Mutations in a minibinder against adventurous gliding motility protein O

The starting design was a helical minibinder of 84 residues, modelled with its second and third helices lying against adventurous gliding motility protein O from Cystobacterineae.

Target sequence (possibly one domain of the protein): MSARLVIVLSAALLASACEVTTQLGQECLLIKQDPDRPGESTAILEREILAGQDFISFGVTDCEDLVCVRDANFAKDPNPEAQAKGYCSQDCVEGSGKSGCEVTDTGVAESIRNGITCRSLLLDQASLERLRQEDPVAYRRTFGENNSPYFCAVTLTP

Starting design: GYYRRRLRELREMKEYLRREFRRRRRRKFRFQRRMIEKNLRVIERLIRRLERTEDGEEREEIEQQIEEEMAFTRRILNQLERKL

Folding the sequences together gives this model.
């Protein structure tokens, strides 16, 4: 009996360690490719955030999976020159819901922890074309290969 | 050739940063190594495709994608280097 209990506990611990990024939901800063220096990044400012759209940055090294997402309802900073913020995200499996995006860091804001789920991002055709032009690598890896990739993002309530 | 040498240089920078982050006990680089290696594999696949491609216009498109992918990977590596 003791050996079976130990095995079950060990398997549960291993499964938890394998599935979870420890930074999901943590604050990050949005970036884009520097148009003058392709090997560099530049800030995305609050005044650059489009109303009613989600936003995504790739190559954000403060995030384990290099992905920073901002949902369409994310609170705007009143300073239009502030660097726009989001939260660390990851790709996820369609249909996995909240279980595909479980936040384990108790320091993550309650609204993010409670609202984050696996969903597609709200990006209209103009937003997608802008992404393609400004960050073609990010575009190709998420959208240019016939995918509507899913990411962990706070749900958009009506 | 030229692109394979540039890919090798990116791999060398990745390995340098991996060792420095480990030496300084910086665990973030370990999680991001998977994503950087994924990027390097994309670059290698593009180089192999270029080597099999004869059409001049198609070759130019592949070369542009290689440059974009290398710049993206360099962008990540440069950010990590600044965190040392």
């Amino acid at each position: 009996m003791s050996a079976r209990l130990v095995i079950v506990l060990s398997a549960a611990l291993l499964a938890s360690a394998c599935e979870v990024t420890t930074q999901l939901g943590q604050e990050c800063l949005l970036i884009k490719q520097d148009p003058d220096r392709p090997g560099e990044s530049t800030a995305i400012l609050e005044r650059e955030i489009l109303a009613g759209q989600d936003f995504i940055s790739f190559g954000v090294t403060d995030c384990e999976d290099l992905v920073c997402v901002r949902d369409a309802n994310f609170a705007k900073d009143p300073n239009p020159e502030a660097q726009a913020k989001g939260y660390c995200s990851q790709d996820c499996v369609e249909g996995s819901g909240k279980s595909g995006c479980e936040v384990t860091d108790t320091g993550v804001a309650e609204s993010i922890r409670n609202g984050i789920t696996c969903r597609s991002l709200l990006l209209d055709q103009a937003s997608l074309e802008r992404l393609r032009q400004e960050d073609p690598v990010a575009y190709r890896r998420t959208f240019g290969e016939n995918n509507s990739p899913y990411f962990c993002a706070v749900t958009l309530t009506p | 050739g030229y692109y394979r040498r540039r890919l090798r240089e990116l791999r060398e920078m990745k390995e340098y940063l991996r060792r420095e982050f480990r030496r300084r006990r910086r665990r973030k680089f370990r999680f991001q190594r998977r994503m950087i290696e994924k990027n390097l594999r994309v670059i290698e696949r593009l180089i192999r495709r270029l080597e099999r491609t004869e059409d001049g216009e198609e070759r130019e498109e592949i070369e542009q994608q290689i440059e974009e992918e290398m710049a993206f990977t360099r962008r990540i590596l440069n950010q990590l280097e600044r965190k040392l």

Helix 3 ran along much of the site. Its E68 and E69 met the target helix bearing R140 and R141, its F72 lay on target F58, G59 and V137, and its later turns reached the target loops around E40 and T61. Helix 2 mainly faced the target loop from T61 to L66. All structures and binding changes were computational predictions, and none was confirmed by measurement. Below, residues belong to the binder unless marked as the target's.

1. Were the binder to take on F31D/N39R/E69L, the predicted result was a large loss of binding. No reliable bound arrangement emerged. Previously, F31 had rested on target E64, N39 had hydrogen-bonded to target R141, and E69 had formed salt bridges with target R140 and R141. Introducing like charges at 31 and 39 while removing the acid at 69 plausibly spoiled the charge match, though the effects could not be separated.

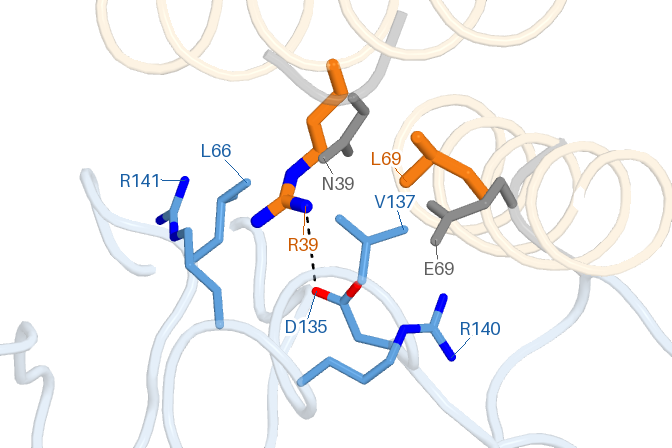
E69L and N39R near target V137, R140 and R141, with old side chains gray, new ones orange and target residues blue. Only one of the repeated predictions is pictured each time, with dashes for its possible hydrogen bonds; only those that persist from model to model count as bonds in the text.

2. For F31K/Q32E/E69K, the computed verdict on binding was strongly unfavorable, and the variant could not be placed with confidence. Q32 had hydrogen-bonded to the backbone of target T61 and C63, and glutamate lacks its amide donor. Lysine at 69 would also have faced the target's arginines. Either might have contributed, and the starting design was retained.

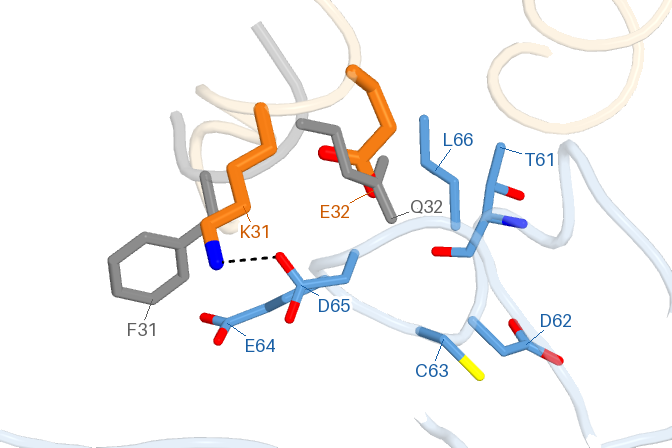
Q32E and F31K beside the target loop from T61 to L66.

3. Against the best design so far, R75M likely won on predicted binding. Arginine in this helix 3 position had formed a salt bridge with target D135 and a hydrogen bond to the backbone of target F58. Methionine gave these up, kept the packing on target Q33 and G39 to S41, and added packing on target I31 and G59 and a main-chain hydrogen bond with target G39. A flexible nonpolar chain apparently suited this spot better than a charged one, which is costly to remove from water. R75M was carried forward.

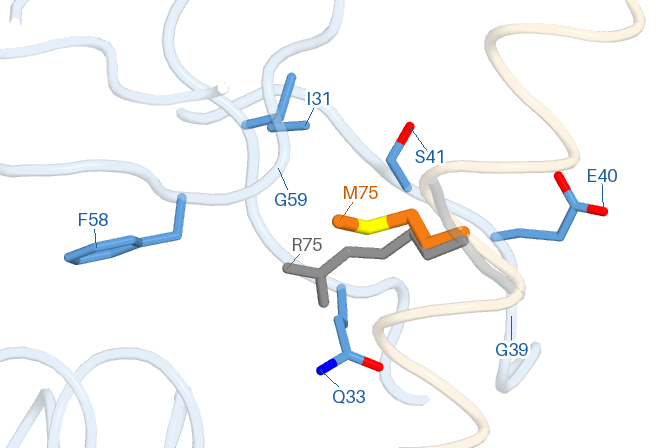
R75M among target I31, Q33, G39, E40, S41, F58 and G59.

4. Once R34F/E69L/R74G was in the sequence, expected affinity was much lower. The mutations removed side chains that had paired with target D65 (R34), paired with target R140 and R141 (E69), and leaned on target G39 (R74). The missing charge pairs offered a possible explanation, but there was no dependable model of the new complex.

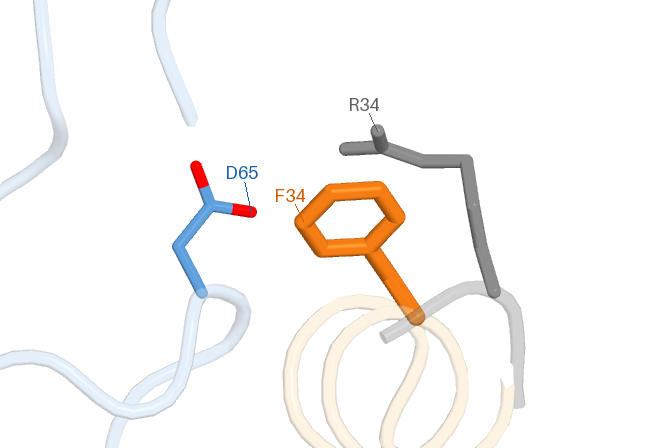
R34F near target D65, with the variant laid onto the earlier design's pose.

5. I62L/A71N/F72Y was predicted to be an improvement. Tyrosine preserved the ring's packing on target F58, G59 and V137 and added a hydrogen bond to the backbone of target G59. N71 touched target P38 as alanine had, and position 62 made no lasting contact in either form. Packing of M75 on target G39 and of I76 on target L66 lapsed. The new hydrogen bond was a plausible source of the gain, although F72Y was not tested alone. All three mutations were carried forward.

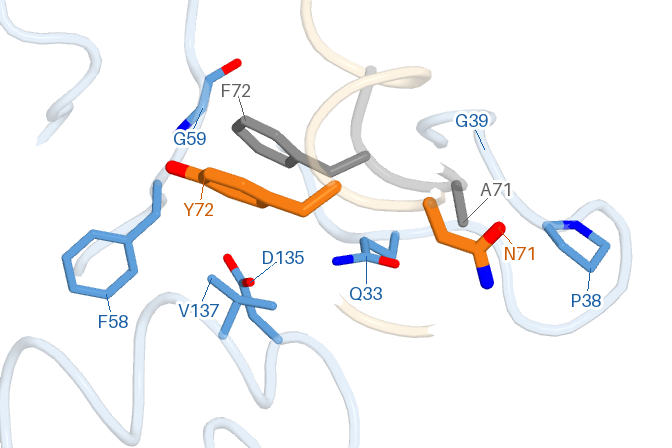
F72Y and A71N with target P38, F58, G59 and V137.

6. Adopting E68W led to a predicted loss of binding. The glutamate had packed against target P136 and paired with target R140, whereas tryptophan lay on target V137, A138 and R141. E69 also lost its salt bridge to target R140, and Y72 its contact with target V137. The bulky ring seemed to unsettle its neighbours without making up for the missing charge.

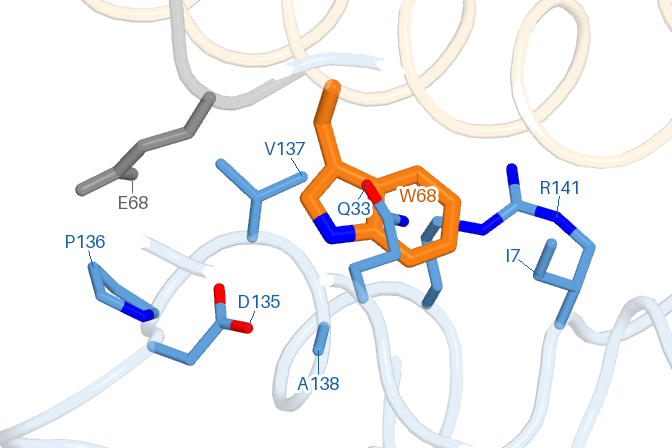
E68W beside target P136, V137, A138 and R141.

7. For M35Q/Q65R/I76V, the computed verdict was about neutral. Q35 kept methionine's contact with target L66 and added target D65, while V76 touched target L66 as well as G59. R65 paired with target E145 but sat close to the like-charged target R140, which glutamine had only grazed. K28 and Q32 lost backbone hydrogen bonds to target T61 and C63, respectively. Gains and losses may have cancelled, and the mutations were not kept.

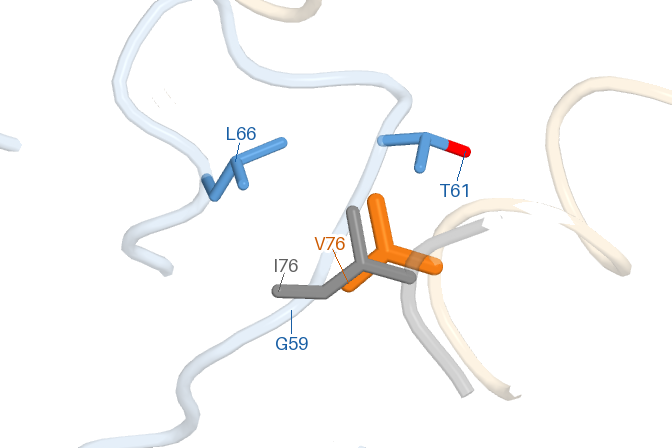
I76V with target G59, T61 and L66.

8. Against the best design so far, I76V alone roughly tied on predicted binding. Valine again touched target G59 and L66. R34 gained a salt bridge to target D65, while K28, Q32 and Q79 lost hydrogen bonds to the target backbone. Position 76 appeared to accept either branched nonpolar residue, and isoleucine stayed.

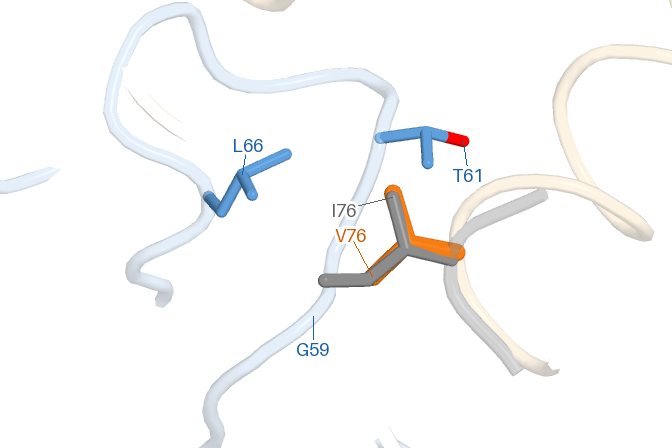
I76V facing target G59, T61 and L66.

9. With R74Q in the sequence, expected affinity was essentially unchanged. Glutamine lay against target G39 just as arginine had, suggesting that this contact did not need a positive charge. The mutation was not carried forward.

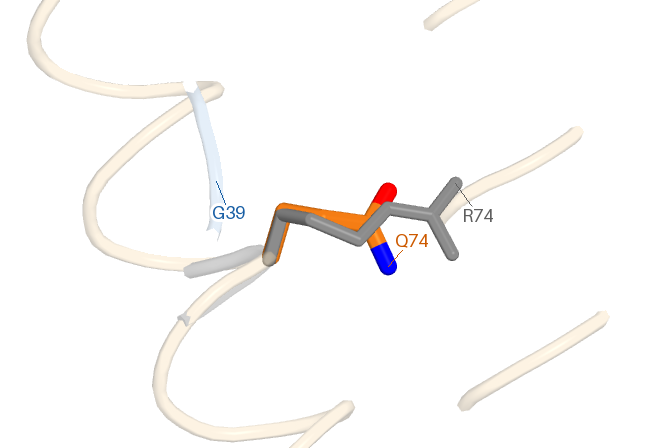
R74Q next to target G39.

10. R27H/N71Y/K83D was predicted to be a major setback. K83, near the end of helix 3, had hydrogen-bonded to target T61 and paired with target D62; aspartate instead put a negative charge beside that acid. Y71 still touched target P38, and position 27 had no stable contact before or after. Among other shifts, K28 paired with target D62 and M75 left target I31. Repulsion at 83 was the most evident explanation, though it was not isolated.

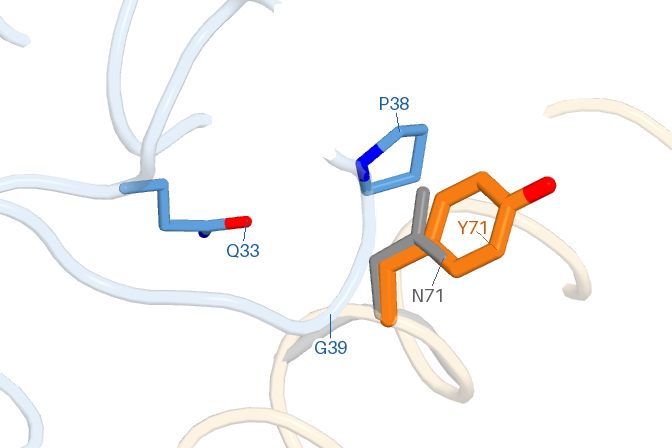
N71Y near target Q33, P38 and G39.

11. When the binder took on M35Q/Y72L/R82N, the modelled result was a large loss of binding, with no trustworthy placement on the target. Leucine lacked the ring and hydroxyl that Y72 had presented to target F58 and G59, and asparagine could not reproduce the salt bridge from R82 to target E40. M35Q had been tolerated in step 7, albeit in different company, which pointed toward the other two mutations.

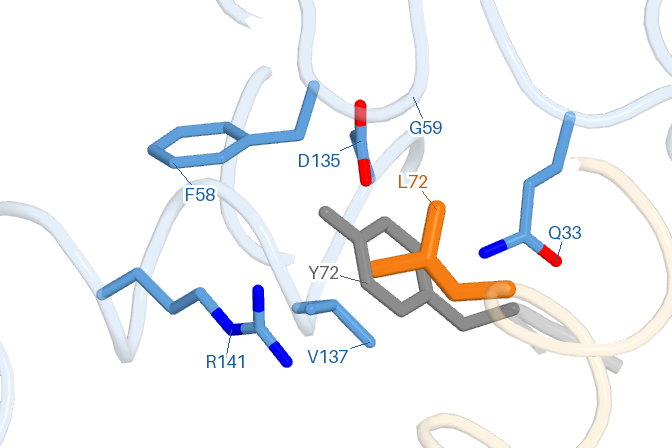
Y72L with target F58, G59 and V137.

12. For N71A/Y72F/M75R, the computed verdict was strongly unfavorable. This restored the starting sequence except for I62L. Position 72 lost its hydrogen bond to target G59, and R75 regained its salt bridge with target D135 but gave up packing on target I31 and G59. The reversal suggested that the earlier gains depended on this group of interface positions and that I62L could not supply them alone.

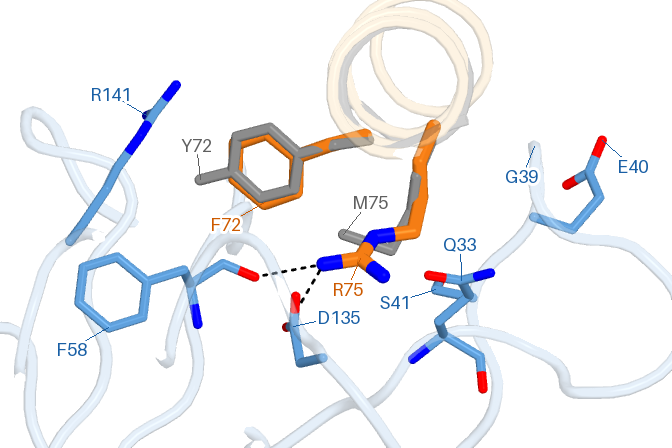
M75R and Y72F near target Q33, E40, S41, F58 and D135.

13. Against the best design so far, Q32F/V42I/M75Y lost heavily on predicted binding. The binder shifted, with F31 moving from target E64 to target F58, D91 and F151. F32 packed on target F58, L66 and V67 without glutamine's backbone hydrogen bonds, I42 met target V137, and Y75 lacked methionine's contacts with target I31 and G59. The added nonpolar contact apparently did not compensate for the original fit.

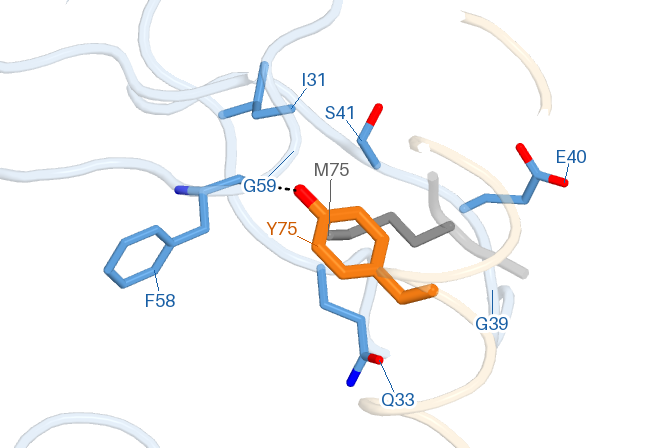
M75Y among target I31, Q33, G39, E40, S41, F58 and G59.

14. Once Q32E/N71D/N78E was introduced, expected affinity was far lower, and no convincing complex was obtained. Q32 had bonded to the target backbone at T61 and C63, N71 had touched target P38, and N78 had bonded to target G39 and E40. Turning these amides into acids probably brought repulsion from target loops that were already acidic.

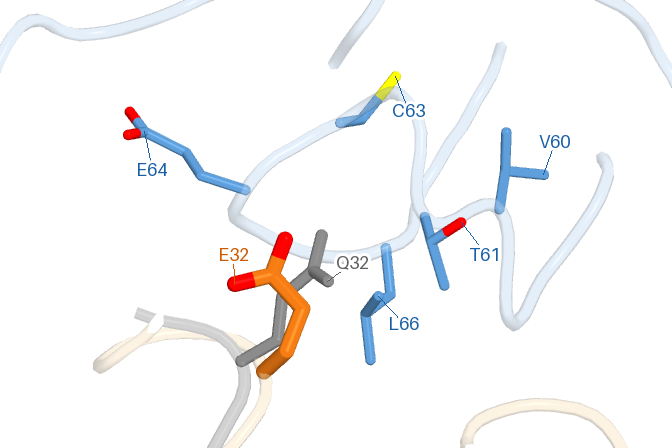
Q32E near target T61, C63, E64 and L66, with the variant superimposed on the earlier design's pose.

15. R25G was likely a wash for predicted binding. Neither arginine nor glycine at this binder loop position made sustained contact with the target, consistent with the lack of effect. Arginine was retained.

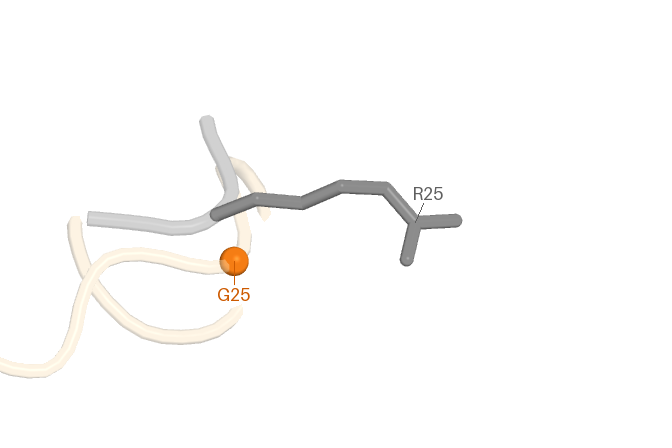
R25G, with no target residue close enough to be drawn.

16. Taking on M35R/N71A/M75R produced a large predicted loss of binding. R35 stayed on target L66 and gained a salt bridge with target D65, and A71 still touched target P38. R75 again traded packing on target I31 and G59 for pairing with target D135. The loss agreed with the preference for methionine in step 3, but the contacts did not fully explain its size.

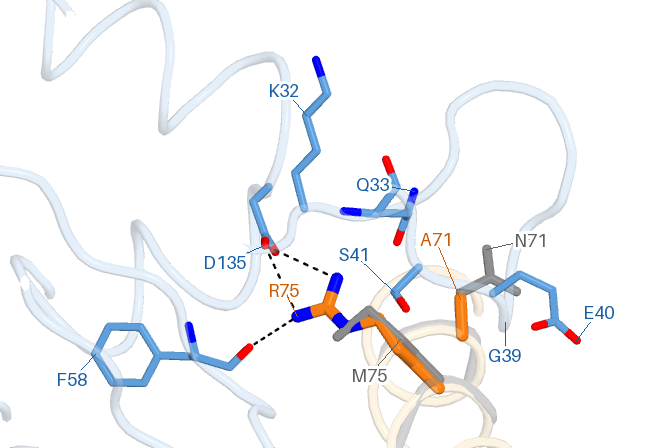
M75R and N71A near target G39, E40, S41, F58 and D135.

17. For E69I/Q79H/R82Y, the computed verdict was strongly unfavorable, and the binder's position was left uncertain. E69 had paired with target R140 and R141, R82 with target E40, and Q79 had hydrogen-bonded to target G59 and T61. Replacing polar anchors all along helix 3 probably cost too much, though no single mutation could be blamed.

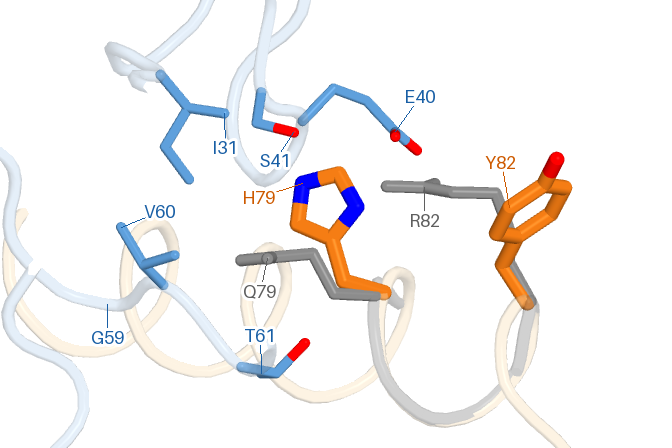
Q79H and R82Y near target E40, G59 and T61, with the variant overlaid on the earlier design's pose.

The best design overall came from step 5 and carried I62L/A71N/F72Y/M75 substitutions, with methionine replacing the original R75. It was predicted to bind far better than the starting design, and its interface was modelled with confidence.

Final design: GYYRRRLRELREMKEYLRREFRRRRRRKFRFQRRMIEKNLRVIERLIRRLERTEDGEEREELEQQIEEEMNYTRMILNQLERKL

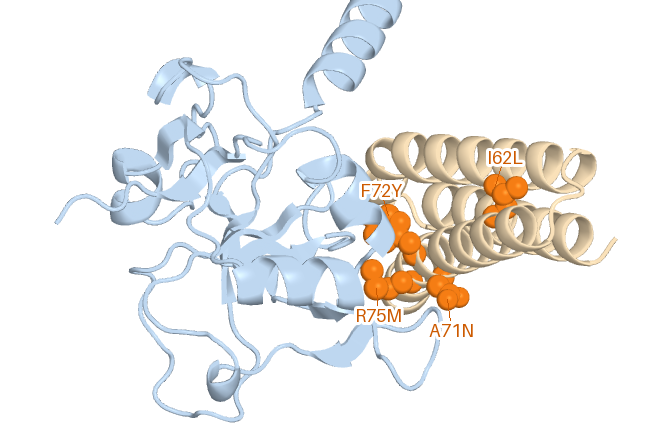
The final complex, with the target pale blue, the binder pale orange and side chains that differ from the start as orange spheres.

The predictions favored uncharged packing at the centre of helix 3: methionine at 75 against target I31 and G59, and an aromatic ring at 72 over target F58 and V137, probably best as a tyrosine bonded to the target backbone. The evidence for methionine was the more direct, since it was introduced alone. Isoleucine or valine served at 76, and arginine or glutamine at 74.

Around this centre, the favored design matched the target's charges, with acids at 68 and 69 facing the target's R140 and R141 patch, and bases at 82 and 83 facing target E40 and D62. Neutral amides at 32, 78 and 79 bonded to the backbone of the target loops. Apart from position 68, these preferences rested on combined mutations.

The predictions argued against replacing E69, placing acids beside the acidic target loops, or putting bulky rings at 68 and possibly at 32 and 75. They also did not reward every salt bridge: at 75, nonpolar packing was preferred to pairing with target D135.